Design review of a minibinder against a Bacillales mannosaminyltransferase

The target was N-acetylglucosaminyldiphosphoundecaprenol N-acetyl-beta-D-mannosaminyltransferase from Bacillales.

Target sequence: MKNERIAIMDIPFINLTRKEFLENHLYPRLMDNEKTFVVTANPEIVMRTREDEEYKKIVQSADFVVPDGAGIVLASKYIKQPIKERVAGFDIMLDLLEFAEKKGLSCYFLGAKEEVNKKAVEEAVKKFPNVKIAGRHHGYFDAGDTRIAEQVAKTNPDLVFVALGFPRQEKWIKENMHRFEKGLFMGVGGSFDVLSGVVKRAPEFWIRLNLEWFYRLLKQPFRWKRILKAFEFIIRIVLKK

Starting minibinder sequence: MSKYTEEQAKQILDLMTKFLYLVLPKKTADKIRRYLMKRRKDEGLSDDELIDEMKKFAKRQYEANQ

Predicted complex (target, then binder):
């Protein structure tokens, strides 16, 4: 069962349901204090690994690569090695926060703008009142600044959520995991923005003026960037065959 | 002078279309599909040209919202 890894452009994706992944791999590793590196990958990330060999090696070095995009699952079906389930990094983050609350584990929130980071932690505590927050820090620090990694490591967290965006978040994790005694490290991209509520339904002002369609348009530009990248990924999948 | 074999182009179009239906509301995906099919018919677009038009459409939508 565990040996089902599905390679897509040399990236070894897990082939597990979300429940199987959490219960059979992540939760046991947390309870055993086994350092763990998780990459949540979509077509954009896979395409970046083709352009950046250092990044490819970092992603390949992860303990788990999670299929966090509809395009990954679609490509797996095309190559006749279907992945069972898309596993969203945001959903995993919420599941890990819930587990941390139940087991008395601590969480560190690294990344995003200060106001988004602060709000994300507040919403996490609202959802999981007994979760232990080891700390938080915004993502606006220099790439070579090891003081941040040292400060995070001093809190001795069980979970480190890194919202620095790809490729920076995976590079940061790989470069700094050695500083920690334990921990599960996961790049989460824009998950703090979602958790904080920054991405939400149009404010009442826009709805009252019948401009909700315009408000939603303003919030969707990165969807089309992702679609364009997924089209490029699809072309590569078919041609590589 | 085709970039793709006939089979490759058909597979690419099928996958790109399936992807749109996975990530967009059905009504929106339907409108895009009808628009592209109408252009294909009216302009005599090859499969290669239609693939290019799908990419250009996505790029235009992204750029229009910058």
């Amino acid at each position: 069962m565990k040996n089902e890894r599905i390679a897509i452009m040399d990236i070894p994706f897990i082939n597990l349901t979300r429940k199987e992944f959490l219960e059979n791999h992540l939760y046991p590793r947390l309870m055993d204090n086994e350092k763990t590196f998780v990459v949540t990958a979509n077509p954009e990330i896979v395409m970046r690994t083709r352009e950046d060999e250092e990044y490819k090696k970092i992603v390949q070095s992860a303990d788990f690569v999670v299929p966090d995009g509809a395009g990954i699952v679609l490509a797996s079906k095309y190559i006749k090695q279907p992945i069972k389930e898309r596993v969203a990094g945001f959903d995993i983050m919420l599941d890990l926060l819930e587990f941390a609350e139940k087991k008395g584990l601590s969480c560190y929130f690294l990344g995003a703008k200060e106001e988004v980071n602060k709000k994300a932690v507040e919403e996490a505590v609202k959802k999981f009142p007994n979760v232990k927050i080891a700390g938080r820090h915004h993502g606006y620090f220099d790439a070579g600044d090891t003081r941040i990694a040292e400060q995070v490591a001093k809190t001795n967290p069980d979970l480190v959520f890194v919202a620095l965006g790809f490729p920076r978040q995976e590079k940061w994790i790989k470069e700094n995991m050695h500083r920690f005694e334990k921990g599960l490290f996961m790049g989460v991209g824009g998950s703090f923005d979602v958790l904080s509520g920054v991405v939400k339904r149009a404010p009442e002002f826009w709805i009252r003026l019948n401009l909700e369609w315009f408000y939603r348009l303003l919030k969707q530009p990165f969807r089309w960037k992702r679609i364009l990248k997924a089209f490029e990924f699809i072309i590569r999948i078919v041609l590589k065959k | 002078m085709s970039k793709y074999t006939e089979e490759q182009a058909k597979q690419i179009l099928d996958l790109m279309t399936k992807f749109l239906y996975l990530v967009l509301p059905k009504k929106t995906a339907d409108k895009i599909r009808r628009y592209l099919m109408k252009r294909r018919k009216d302009e005599g677009l090859s499969d290669d040209e239609l693939i290019d038009e799908m990419k250009k459409f996505a790029k235009r939508q992204y750029e229009a919202n910058q």

Every judgment of binding here came from a prediction about the interface, and neither the structures nor the outcomes were measured.

The first variant combined Leu15Gln and Asn65Tyr. Binder Leu15 had rested against target Leu74, Tyr78 and Ile234, and Asn65 against target Leu217 and Pro221. The modelled interaction became much weaker, with no reliable placement of the binder, so the starting design remained the current lead. Putting a polar amide among hydrophobic side chains may have been costly, though the tyrosine could also have been responsible.

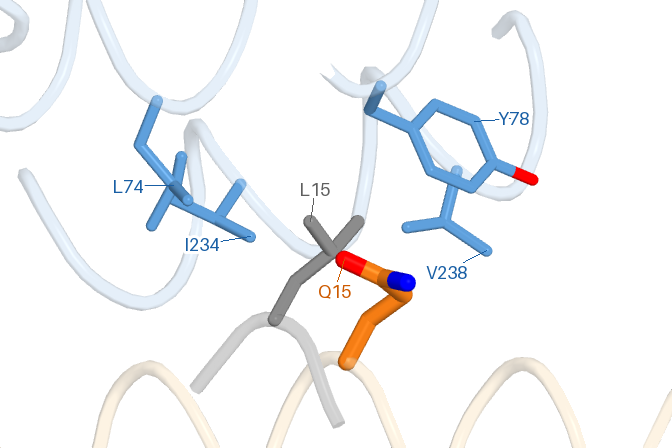
Leu15Gln is shown with the old side chain in gray, the new one in orange, and target Leu74, Tyr78, Ile234 and Val238 in blue. Only one of the repeated predictions is pictured each time, with dashes for its possible hydrogen bonds; only those that persist from model to model count as bonds in the text.

Phe19Leu came with Gln61Lys. Binder Phe19 had touched target Ala70, Gly71, Leu74, Ile227, Ala230 and Ile234, while Gln61 lay against target Trp224. The modelled interaction grew stronger, and this variant became the current lead. Leu19 gave up Gly71 and Ile227 but reached target Phe231, and Lys61 stayed on Trp224. Leucine may fit between these target helices more easily than a rigid ring, but neither substitution was tested alone.

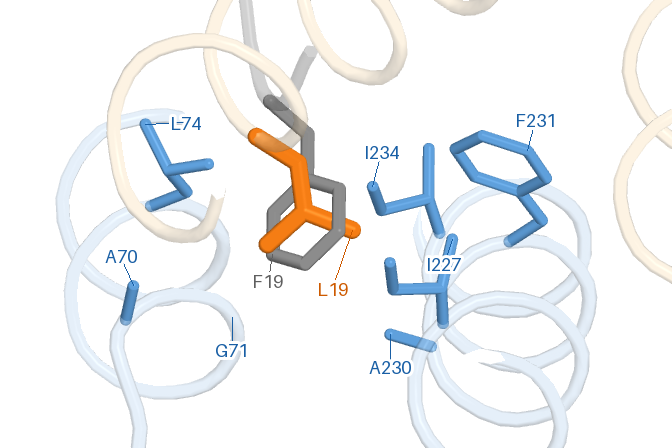
Phe19Leu is shown among target Ala70, Leu74, Ala230, Phe231 and Ile234.

Gln8Trp and Ala58Tyr enlarged residues in the binder's first and third helices. Gln8 had contacted target Val238 and Leu239, and Ala58 target Trp224, Leu228 and Phe231. The pair greatly weakened the modelled interaction and left the binding position uncertain. The space around alanine's methyl group was probably too tight for tyrosine, although the tryptophan may have contributed.

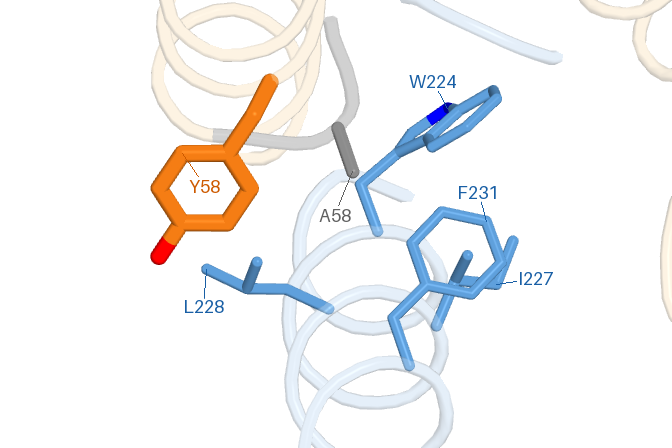
Ala58Tyr is overlaid on the earlier design's pose, beside target Trp224, Ile227, Leu228 and Phe231.

Gln8Met was paired with Gln11Tyr. Binder Gln8 had lain against target Val238 and Leu239, while Gln11 touched Val238 and hydrogen-bonded to target Tyr78. A much weaker modelled interaction followed. No dependable structure emerged to show whether the loss of either amide or the added aromatic bulk was to blame.

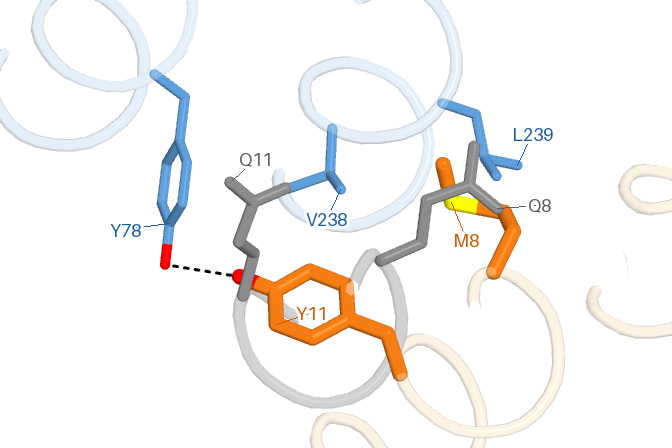
Gln8Met and Gln11Tyr are shown with target Tyr78, Val238 and Leu239.

Tyr62Glu, on its own, replaced a ring in the binder's third helix that had leaned on target Trp224 and Lys225. The modelled interaction weakened. Glu62 kept both neighbours and hydrogen-bonded to their backbone; elsewhere, binder Leu24 gained target Phe222 and binder Lys55 lost target Phe231. The new hydrogen bonds apparently did not repay the loss of a broad aromatic surface.

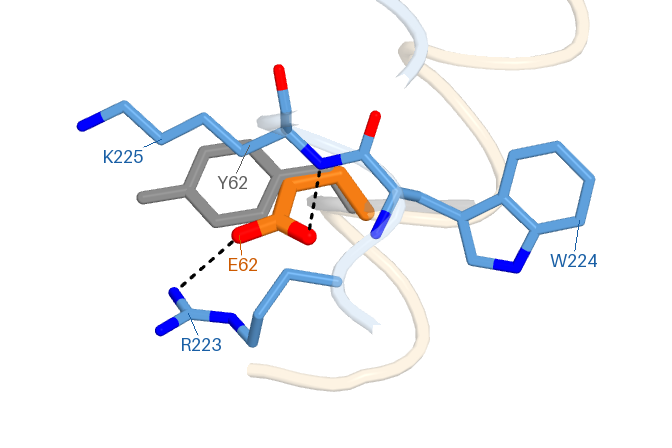
Tyr62Glu is shown near target Arg223, Trp224 and Lys225, with the old binder overlaid on the new pose.

Leu22Ala shortened a side chain in the binder's first helix that had contacted target Ala70. This strengthened the modelled interaction, and the substitution joined the current lead. Ala22 only grazed Ala70, and binder Leu15 lost its contact with target Leu74. The contacts did not explain the gain, though leucine may have crowded this spot.

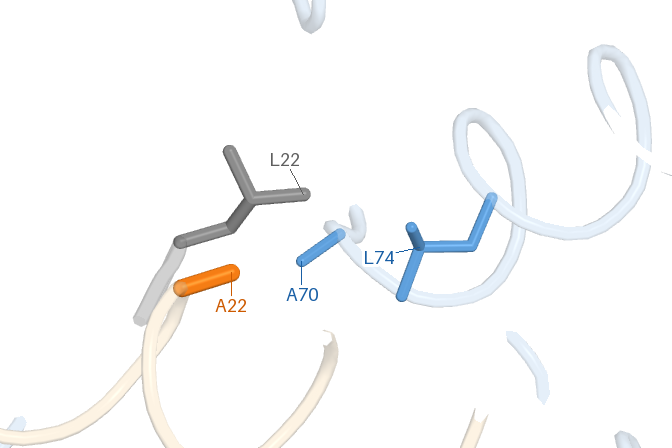
Leu22Ala is shown beside target Ala70 and Leu74.

The next variant carried Lys18Leu and Asn65Tyr. Binder Lys18 had rested on target Leu74, while Asn65 now only brushed target Pro221 and Trp224. The modelled interaction was far weaker, and the binder could not be placed with confidence. Both variants containing Tyr65 had behaved this way, which cast suspicion on it without isolating it.

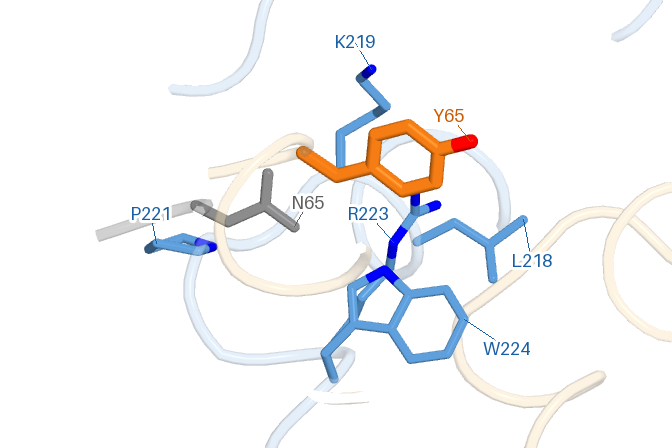
Asn65Tyr is overlaid on the earlier design's pose, near target Leu218, Pro221 and Trp224.

Ile12Ala accompanied Tyr62Phe. Binder Ile12 had met target Ile235 and Val238, and Tyr62 target Trp224 and Lys225. Together they weakened the modelled interaction. Ala12 kept only Val238 and binder Gln8 lost target Leu239, although Phe62 added target Pro221 and binder Met16 and Ile51 reached Ile235. Thinner hydrophobic packing at position 12 was a plausible cause, as was the missing tyrosine hydroxyl.

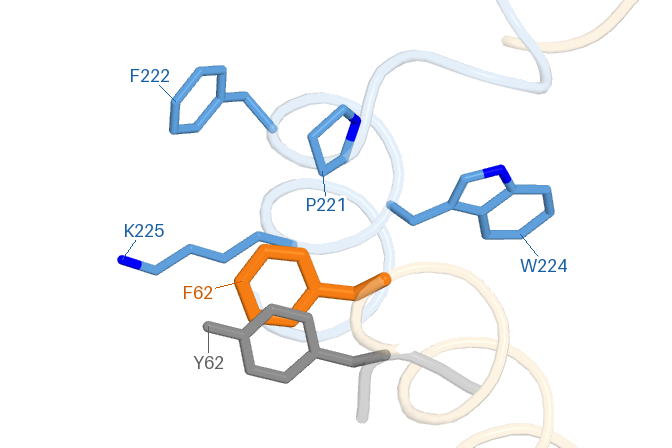
Tyr62Phe is shown with target Pro221, Phe222, Trp224 and Lys225.

Gln11Leu removed the binder amide that had hydrogen-bonded to target Tyr78, from a side chain lying against Tyr78 and Val238. The modelled interaction weakened sharply. Leu11 still touched both residues but made no hydrogen bond. With those contacts preserved, the result suggested that polarity served this position better than extra hydrophobic surface.

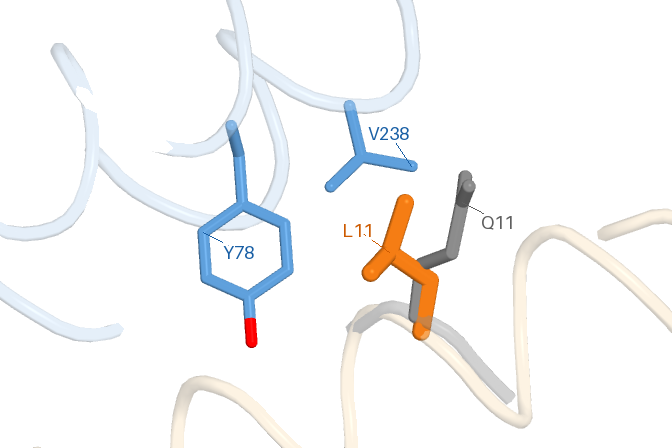
Gln11Leu is shown beside target Tyr78 and Val238.

Leu19Met was combined with Tyr62Phe. Binder Leu19 had sat among target Ala70, Leu74, Ala230, Phe231 and Ile234, and Tyr62 against target Trp224 and Lys225. The result was a weaker modelled interaction. Met19 gained target Gly71 but lost Phe231, while Phe62 kept tyrosine's partners. The original Phe19 had also missed Phe231, hinting that this contact favored leucine, but Phe62 had now appeared in two setbacks and could equally have been the cause.

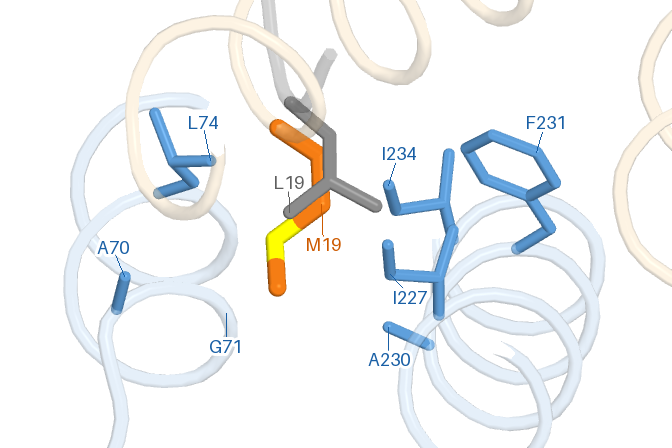
Leu19Met is shown among target Ala70, Gly71, Leu74, Phe231 and Ile234.

Leu15Gly and Lys55Glu came next. Binder Leu15 had touched target Tyr78 and Ile234, and Lys55 had stretched across target Leu228, Phe231 and Ile235. The modelled interaction lost strength. Glu55 retained only Ile235, and Tyr78 hydrogen-bonded to binder Asp14 and the Gly15 backbone instead of Gln11. Glycine removed side-chain packing and may have loosened the helix, while glutamate probably suited the hydrophobic patch less well than lysine's longer carbon chain.

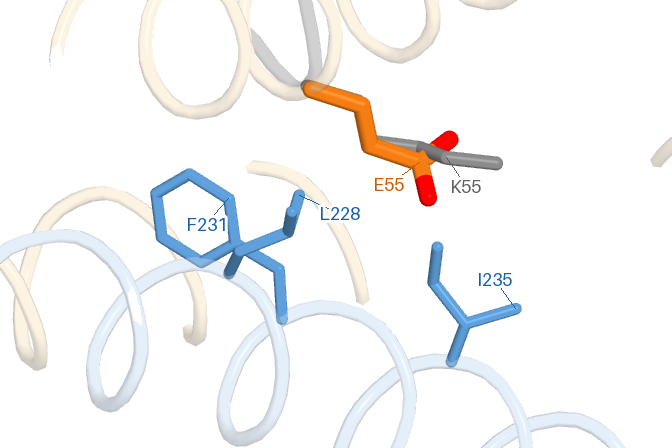
Lys55Glu is shown with target Leu228, Phe231 and Ile235.

Ala58Gln and Lys61Asn altered neighbouring turns of the binder's third helix. Both old residues had touched target Trp224, and Ala58 also met Leu228 and Phe231. The modelled interaction came out much weaker. Gln58 traded Leu228 for target Ile227 and Asn61 stayed on Trp224, but binder Leu24 and Ile32 both lost that tryptophan. As with tyrosine, a larger residue at position 58 may have disrupted close packing, though Asn61 could have shared the blame.

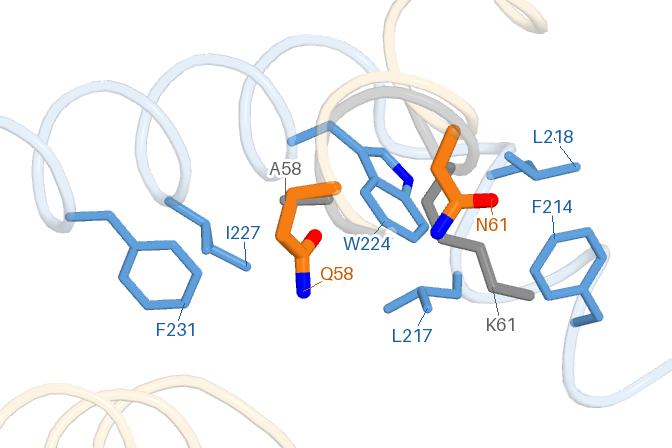
Ala58Gln and Lys61Asn are shown near target Trp224, Ile227 and Phe231, with the old binder overlaid on the new pose.

Ala22Leu restored the original leucine, alongside Ile32Phe in the binder's second helix. Ala22 had scarcely reached target Ala70, and Ile32 had rested on target Trp224. This variant weakened the modelled interaction. Leu22 settled against Ala70 again, while Phe32 found no consistent target partner. The outcome agreed with the earlier preference for Ala22, and losing a contact with Trp224 may have added to the cost.

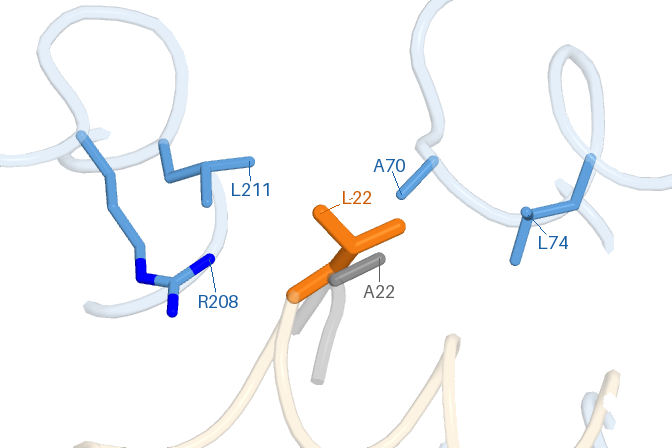
Ala22Leu is shown with target Ala70, Leu74, Arg208 and Leu211.

Leu20Trp was tried with Tyr62Met. Binder Leu20 had contacted target Phe231, and Tyr62 target Trp224 and Lys225. The modelled interaction became far weaker, leaving no trustworthy bound arrangement. Tryptophan may have overfilled the space beside Phe231, or methionine may have been a poor replacement for the ring.

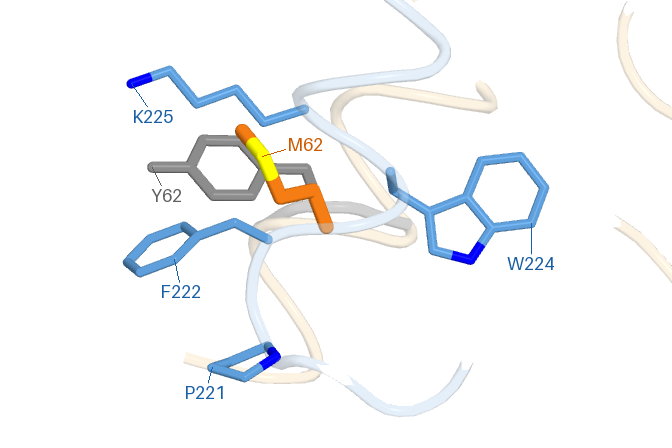
Tyr62Met is overlaid on the earlier design's pose, beside target Pro221, Phe222, Trp224 and Lys225.

Gln11Ser was paired with Lys55Met. Binder Gln11 had hydrogen-bonded to target Tyr78 and touched Val238, while Lys55 lay over target Leu228, Phe231 and Ile235. The modelled interaction strengthened, making this variant the current lead. Ser11 kept both neighbours without the hydrogen bond, so that bond was not indispensable. Met55 kept lysine's contacts and added target Glu232, and binder Met16 reached Ile235. Uncharged methionine probably suited the hydrophobic patch while serine kept position 11 polar, but their contributions could not be separated.

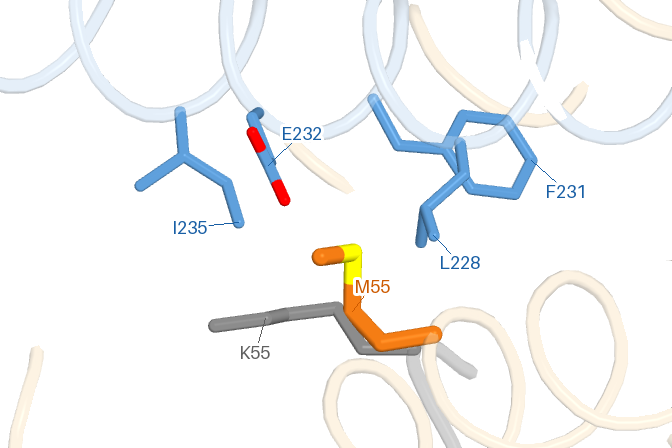
Lys55Met is shown with target Leu228, Phe231, Glu232 and Ile235.

That variant was the best overall, carrying Gln11Ser, Phe19Leu, Leu22Ala, Lys55Met and Gln61Lys. Its interface was confidently predicted, and its modelled interaction was much stronger than that of the starting design.

Final minibinder sequence: MSKYTEEQAKSILDLMTKLLYAVLPKKTADKIRRYLMKRRKDEGLSDDELIDEMMKFAKRKYEANQ

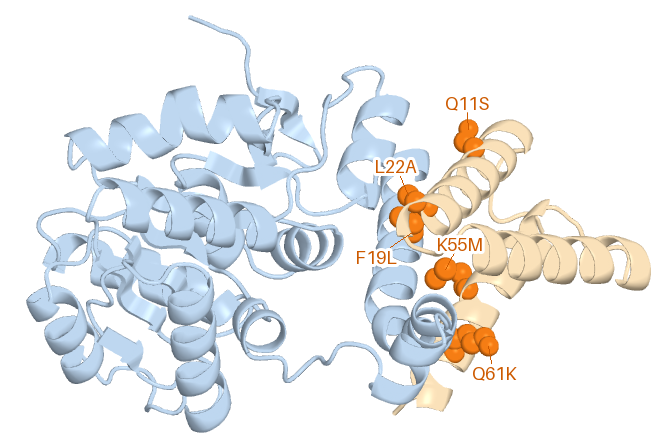
The whole final complex is shown with the target in pale blue, the binder in pale orange, and side chains that differ from the start as orange spheres.

The predictions favored a largely hydrophobic binder face covering the target's helical surface from Trp224 to Leu239, together with Ala70, Leu74 and Tyr78. On the binder's first helix, that meant medium-sized hydrophobic side chains at Ile12, Leu15, Met16, Leu19 and Leu20, flanked by polar serine or glutamine at position 11 and a small alanine at 22. On the third helix, it meant methionine at 55, alanine at 58 and tyrosine at 62, with binder Leu24, Ile32, Phe57 and Lys61 helping to surround target Trp224.

In the predictions, single substitutions argued against leucine at binder positions 11 and 22 and glutamate at 62. Paired substitutions argued, less certainly, against large aromatics at 8, 11, 20, 32, 58 and 65, against trimming Ile12 or Leu15, and against glutamine at 15 or 58 or an acidic residue at 55.